# Mutants of a NapD minibinder

The target is the chaperone NapD from Simiduia.

Target sequence: MATSRIEPAHHIASLVIQFKAEHRTALHHFIDNFTGAEIGVEENSKMVILITSESQQTIVDFIDQVQLRTGVLSANLVYHFSEAETSTQGAQHETA

Starting binder: SFLLIATLKRHRAMAAKGGERFRGDVRELSRIIRRFENGEASEDELIYAAARLAPPYAYVKRNQ

This is the structural model for those sequences.
């Protein structure tokens, strides 16, 4: 039964965002409303963002969107772990 | 700051419970914490270490 029971959060990423202090509140609001993203630590006008998702595209989307925001000086991917994509539909079953 | 150090110490404690697989992380976290406490590392180094050295839930969630 290849059903809905798929293991979630197969991608984990962290980024460091450098930002201008006067845009901090707007940036916090953006991140707080981005599903799968959370602010870890923040100091010295830098923040660590942790992203967990079932899709690598979510990580890409976050980076693309946050880099376009006013006041974001840089957004650097620092850590990326992915469970083999084989834990999504049937990929583990492909043994040939 | 104290929050960054506390965070890294928490990461180290979690990594230590992960056994051999995380031994390198434990060692590197210990080195960075020691360097900061000795005035030899900046807060930026701590921030990047917190991002680089396996976030806490990665030690637990990878094989859930």
């Amino acid at each position: 039964m290849a059903t809905s029971r798929i293991e979630p959060a197969h991608h984990i990423a962290s980024l460091v965002i450098q930002f201008k202090a006067e845009h901090r509140t707007a940036l916090h609001h953006f991140i707080d409303n981005f599903t799968g993203a959370e602010i870890g630590v923040e100091e010295n006008s830098k923040m660590v963002i942790l992203i967990t998702s079932e899709s690598q595209q979510t990580i890409v989307d976050f980076i693309d969107q946050v880099q376009l925001r006013t006041g974001v000086l840089s957004a650097n991917l620092v850590y990326h772990f992915s469970e083999a994509e084989t834990s999504t539909q049937g990929a583990q079953h492909e043994t040939a | 700051s104290f929050l960054l150090i506390a965070t890294l110490k928490r990461h180290r404690a979690m990594a230590a419970k992960g056994g051999e697989r995380f031994r390198g992380d434990v060692r590197e976290l210990s080195r960075i914490i020691r360097r900061f406490e000795n005035g030899e590392a900046s807060e930026d180094e701590l921030i990047y270490a917190a991002a680089r050295l396996a976030p806490p839930y990665a030690y637990v969630k990878r094989n859930q």

Every structure and every outcome below is computed: the effects come from how a structure prediction model rates the interface, and no experiment has tested them.

1. The starting design is the first baseline. What happens if its helix 3 takes three changes, E43D + A51L + R62N? Result: the mutant underperforms the baseline in silico, and the baseline stays. In the baseline, binder A51 lies against target V48 and V78, and its backbone hydrogen-bonds to target S14. Binder E43 sits close to target E43, while R62 has no steady contact. The model settles on no reliable pose for the mutant, so its new contacts can't be read. Leucine is much bulkier than alanine and may crowd position 51, but the three changes are not separated.

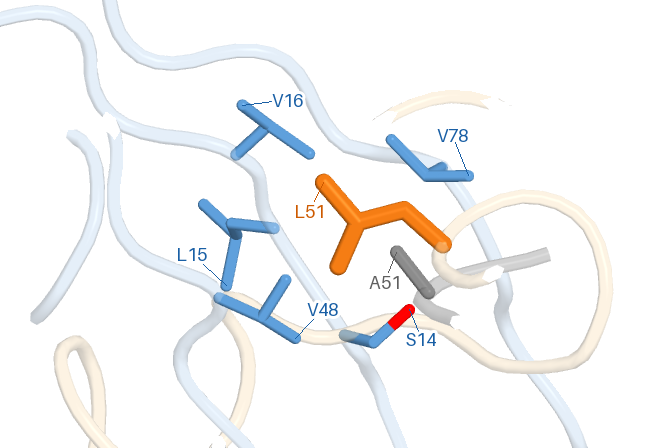
Close-up of A51L, laid onto the earlier pose, with the old side chain gray, the new one orange, and target residues including S14, V48 and V78 blue. Here and below, any dashes link polar atoms that lie close in one sampled model; some don't hold up in repeat predictions, and the text doesn't count them.

2. Helix 1 now changes at three positions that make no steady contact with the target: L3F + H11Y + A13D. Does anything move? Result: yes, the modelled interaction gets stronger, and this mutant becomes the baseline. Of the new side chains, only Y11 comes near the target, with a marginal touch at G40. Elsewhere, binder R62 gains a hydrogen bond to target H10 and lies against it, while I47 loses V16 and Y48 loses V78. These shifts don't clearly explain the gain, and the credit can't be divided among the three changes.

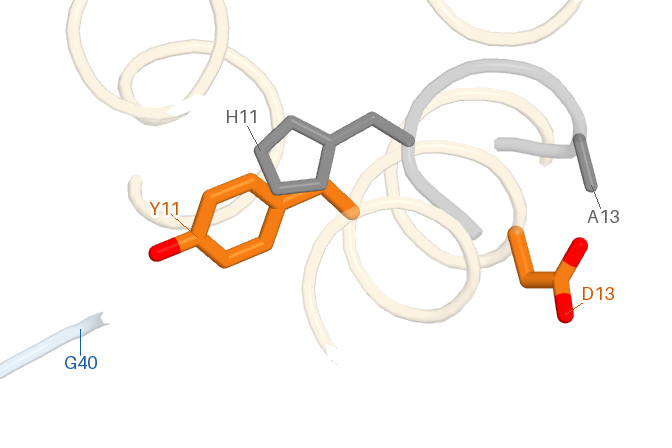
Close-up of H11Y and A13D, with target G40 drawn.

3. What does the new baseline make of A51Q + Y59L + R62K, all on helix 3? Result: computed binding goes down by a wide margin, so the baseline is kept. Before the changes, A51 fits against target V48 and V78, Y59 lies on I12 and F81, and R62 bonds to H10. The mutant has no trustworthy pose to compare. Glutamine is both larger and more polar than alanine, which probably suits the two valines poorly, though Y59L or R62K could also contribute.

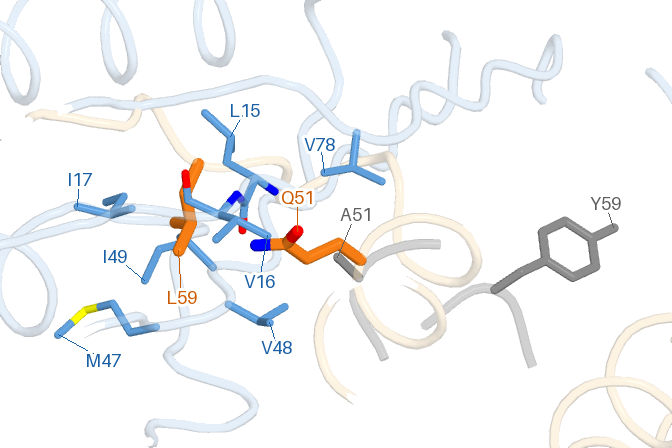
Close-up of A51Q and Y59L, laid onto the earlier pose, with target residues including V16, V48 and V78.

4. A51D comes alone. Can an acid replace the small alanine between target V48 and V78? Result: it is expected to hurt badly, and the baseline does not move. With a single change, the loss belongs to position 51. The model again gives no dependable pose, so the fate of the backbone hydrogen bond to target S14 is unknown. A likely reason is that aspartate brings a negative charge, and extra size, to a nonpolar spot.

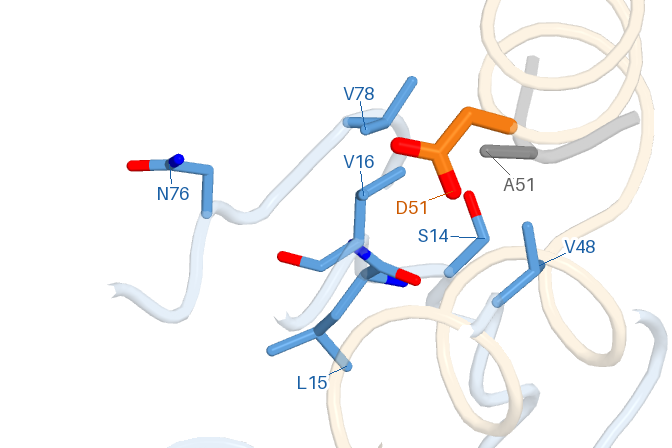
Close-up of A51D, laid onto the earlier pose, with target residues including S14, V48 and V78.

5. R10K swaps one positive side chain for another on helix 1, at a position without steady target contact. Would such a mild change matter? Result: predicted affinity is far higher, and the mutant becomes the baseline. K10 doesn't touch the target either. Elsewhere, binder R21 now lies on target F81, and P55 reaches A13 and S14. In exchange, E43 no longer rests on target E43, Y57 leaves L50, and K61 loses its salt bridge with E38. The contacts do not show why so small a change has so large an effect.

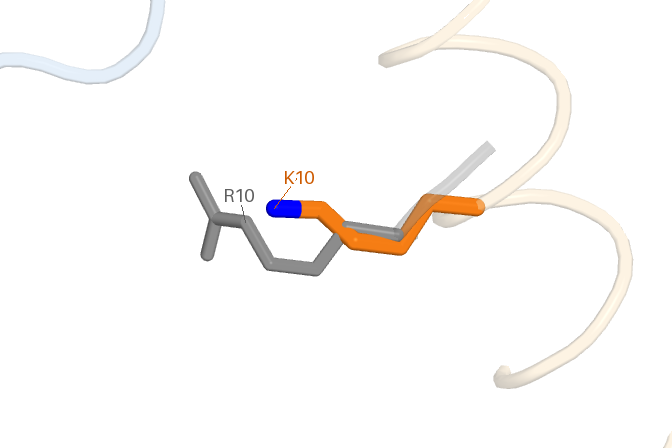
Close-up of R10K, with no target residue near enough to draw.

6. I47V trims one carbon from a helix 3 side chain that lies on target E43 and K46. Is the shorter valine enough? Result: the mutant underperforms in silico, and the baseline holds. V47 keeps only light touches on target V41, E43, K46 and V48. Some neighbors gain contacts, but R21 loses F81, and P55 loses A13 and S14. Valine's smaller size probably leaves this spot less well filled.

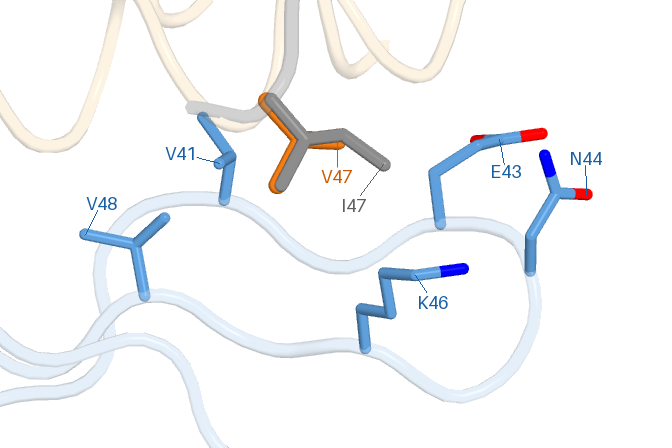
Close-up of I47V, with target V41, E43, K46 and V48 among the residues drawn.

7. Serine is only slightly larger than alanine. Does A51S pass, when paired with R62Y near the end of helix 3? Result: no, the modelled interaction gets much weaker, and the baseline remains. The baseline has A51 against target V48 and V78, and R62 bonded to H10; the mutant's pose is too uncertain to say what replaces them. Serine's polarity may count against it beside the valines, but R62Y removes a positive charge at the same time, so the blame stays shared.

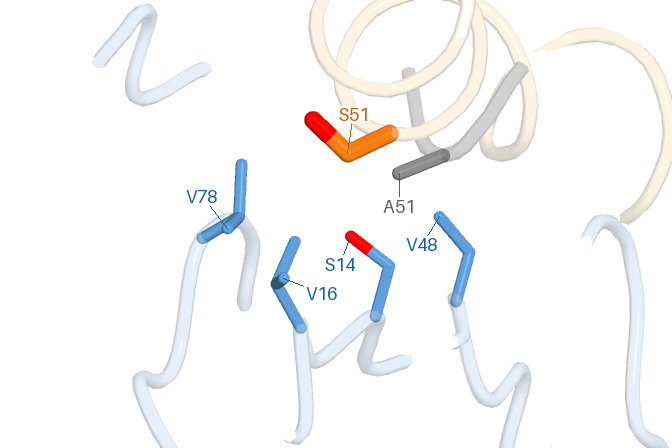
Close-up of A51S, with target S14, V16, V48 and V78.

8. Three changes away from the target come next: F3L on helix 1, D25N on helix 2 and A49S on helix 3. F3L restores the starting residue. Is the interface indifferent? Result: predicted affinity is lower, and the baseline is unchanged. None of the three positions has a steady target contact before or after. Still, R21 loses F81, and P55 loses I12 and A13, while binder E43 settles against target E43. The effect appears indirect, and it can't be assigned to any one change.

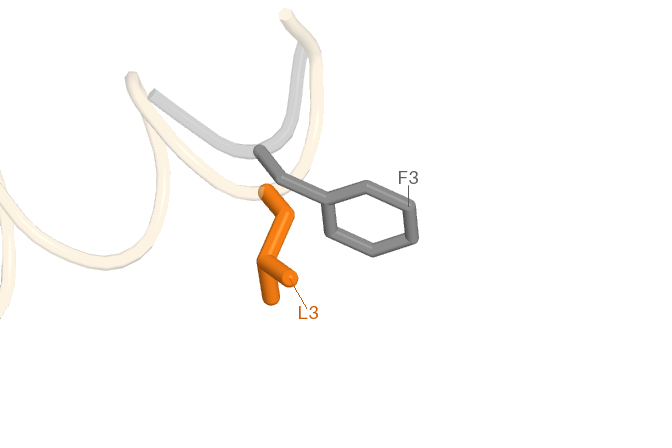
Close-up of F3L, with no target residue near enough to draw.

9. I47M + F22N puts a longer, flexible side chain at position 47 and a polar one in the loop after helix 1. Does the extra reach pay? Result: computed binding falls steeply, so the baseline stands. M47 does reach target V16, K46 and V48, but the whole pose shifts, and R21 and P55 lose the same contacts as in the I47V mutant. Methionine's different shape may fit less well than isoleucine's, yet F22N could be responsible instead.

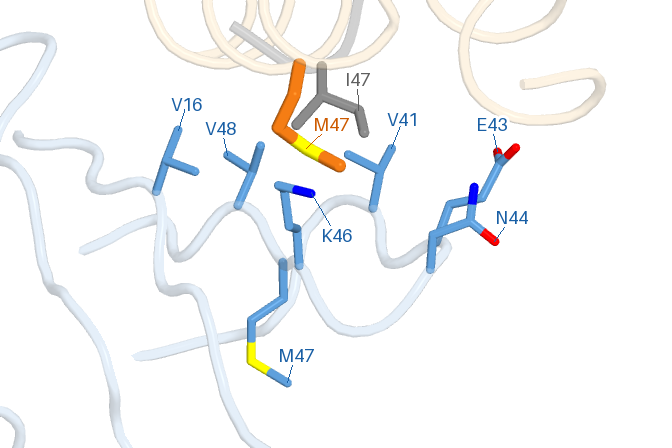
Close-up of I47M, with target V16, K46 and V48 among the residues drawn.

10. If polar residues are a poor match for target V48 and V78, does a greasy one work? A51I tests this alone. Result: the mutant is expected to do far worse, and the baseline survives. Once more the model finds no pose worth reading. Since isoleucine is nonpolar, polarity can't be the whole story at position 51; size is the likelier common problem, as every replacement tried there is larger than alanine.

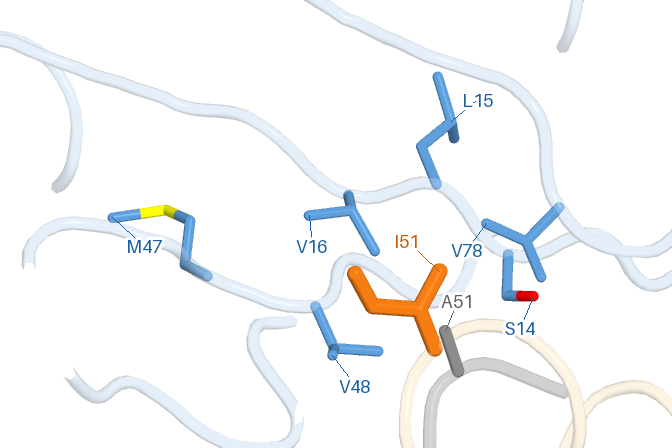
Close-up of A51I, laid onto the earlier pose, with target residues including S14, V48 and V78.

11. G24D on helix 2 and L53Y on helix 3 both change residues that have no steady target contact. What might they do? Result: the mutant strongly outperforms the baseline in silico and takes its place. Neither new side chain makes a steady contact, and two contacts even disappear: R21 on F81 and A58 on L50. The interface offers no explanation, and the two changes are not tested apart.

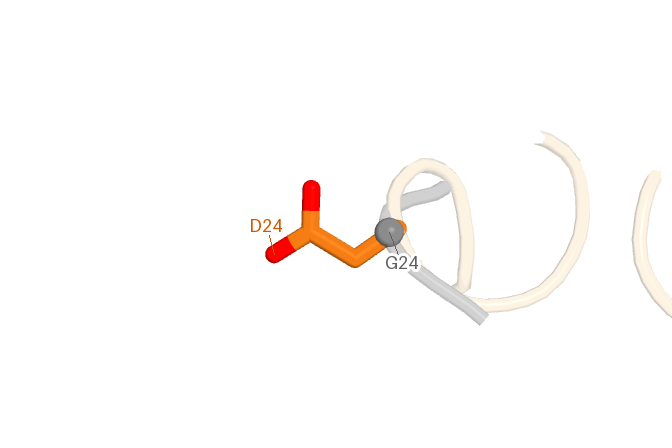
Close-up of G24D, the old binder laid onto the new pose, with no target residue near enough to draw.

12. R21 sits in the loop after helix 1 and forms a salt bridge with target E83. What follows from R21E + R35Y, the second change being on helix 2, away from the target? Result: the modelled interaction weakens greatly, and the baseline stays put. E21 has no steady contact, the pose shifts, and P55 loses I12 while R52 loses Y79. Reversing the charge opposite an acid plausibly hurts, although R35Y is present too.

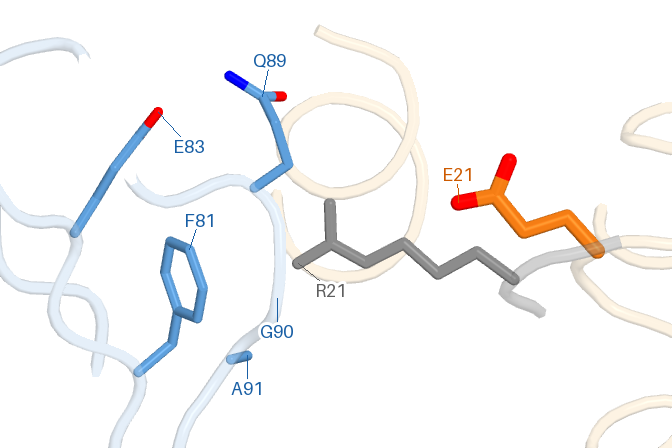
Close-up of R21E, with target F81, E83, Q89, G90 and A91.

13. R35Y returns, now with A15I on helix 1 and P56L on helix 3. Only P56 touches the target, at Y79. Better or worse? Result: computed binding is about level, so the baseline is retained. L56 keeps Y79 and adds F81, and Y59 gains I12, without a predicted benefit. Because R35Y is tolerated in this company, R21E becomes the stronger suspect in the previous mutant, though not a proven one.

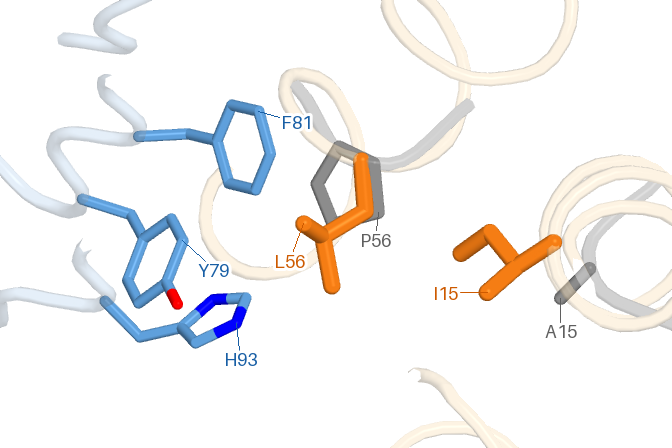
Close-up of A15I and P56L, with target Y79, F81 and H93.

14. A50, next to the critical A51, only grazes target V41 and V48. Is there room for A50D? Result: predicted affinity drops sharply, and the baseline is not replaced. D50 lies against V41, but the pose shifts: L4 loses target E43, T7 loses V41 and I47 loses K46. Placing a charge beside nonpolar valine is a probable cause.

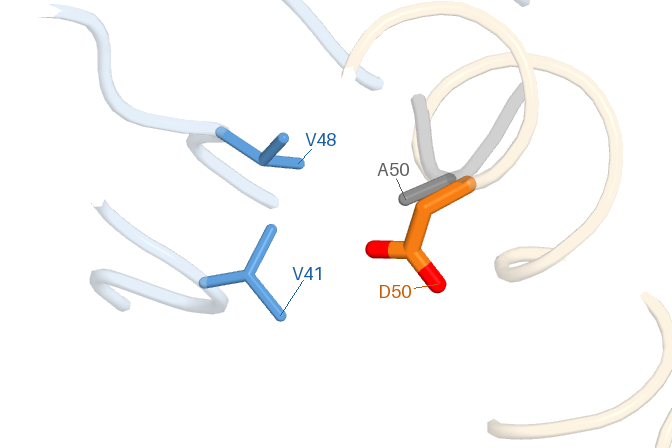
Close-up of A50D, with target V41 and V48.

15. G39N alters a loop residue that has no steady target contact. Does this one act at a distance? Result: in silico the mutant matches the baseline, which therefore stays. N39 makes no steady contact either, and no other contact change stands out.

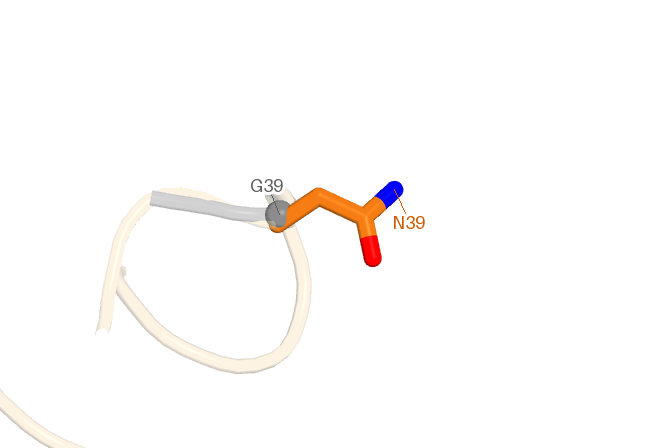
Close-up of G39N, with no target residue near enough to draw.

16. Binder E43 hydrogen-bonds to target N44 but sits close to target E43, a like charge. Does E43H relieve the strain? Result: the prediction barely changes, and the baseline is kept. H43 hydrogen-bonds to target E43 instead of N44. Losing one bond while easing a repulsion may roughly cancel out.

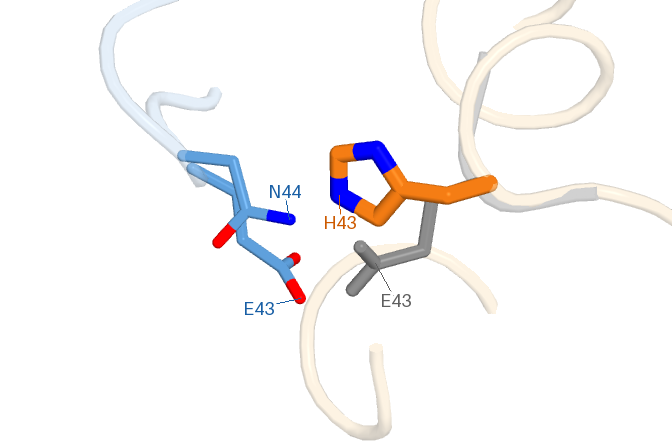
Close-up of E43H, with target E43 and N44.

The best design is therefore mutant 11, which carries L3F, H11Y, A13D, R10K, G24D and L53Y and is predicted to bind far better than the start.

Final binder: SFFLIATLKKYRDMAAKGGERFRDDVRELSRIIRRFENGEASEDELIYAAARYAPPYAYVKRNQ

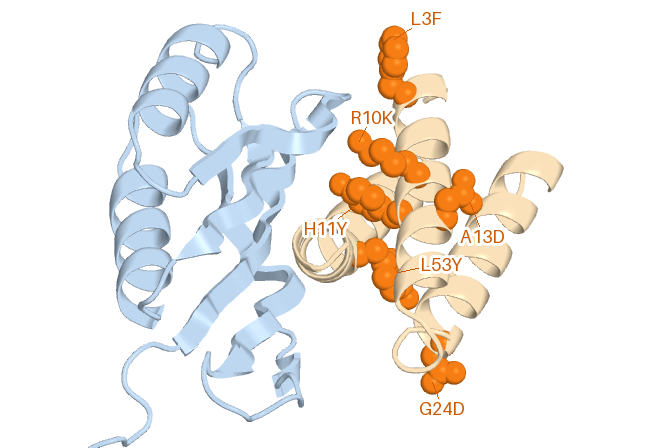
The whole final complex, target pale blue and binder pale orange, with the side chains that differ from the start as orange spheres.

What this target wants from a binder

The predictions favor a helix 3 that lies closely on NapD's nonpolar strands. Position 51 should stay alanine: aspartate and isoleucine each fail alone, and leucine, glutamine and serine fail in company. Position 50 also favors a small, uncharged residue over aspartate. At 47, isoleucine looks best, since valine alone does worse and methionine does worse alongside another change. Y48 and P55 add nonpolar contacts, including V16 and V78 for Y48 and I12, L50 and Y79 for P55, but neither was varied.

Charge matters at the edges. Keeping R21 positive opposite target E83 and D44 negative opposite K46 makes sense, though R21E was tested only with R35Y, and D44 not at all. R62, bonded to H10, and Y59, on F81 and E83, are worth keeping, but their replacements always came with a change at A51. Position 43 accepts histidine as well as glutamate.

Above all, avoid bulk at 51 and acids at 50 or 51. Finally, residues that never touch the target deserve attention: R10K alone brings a large predicted gain that the contacts leave unexplained.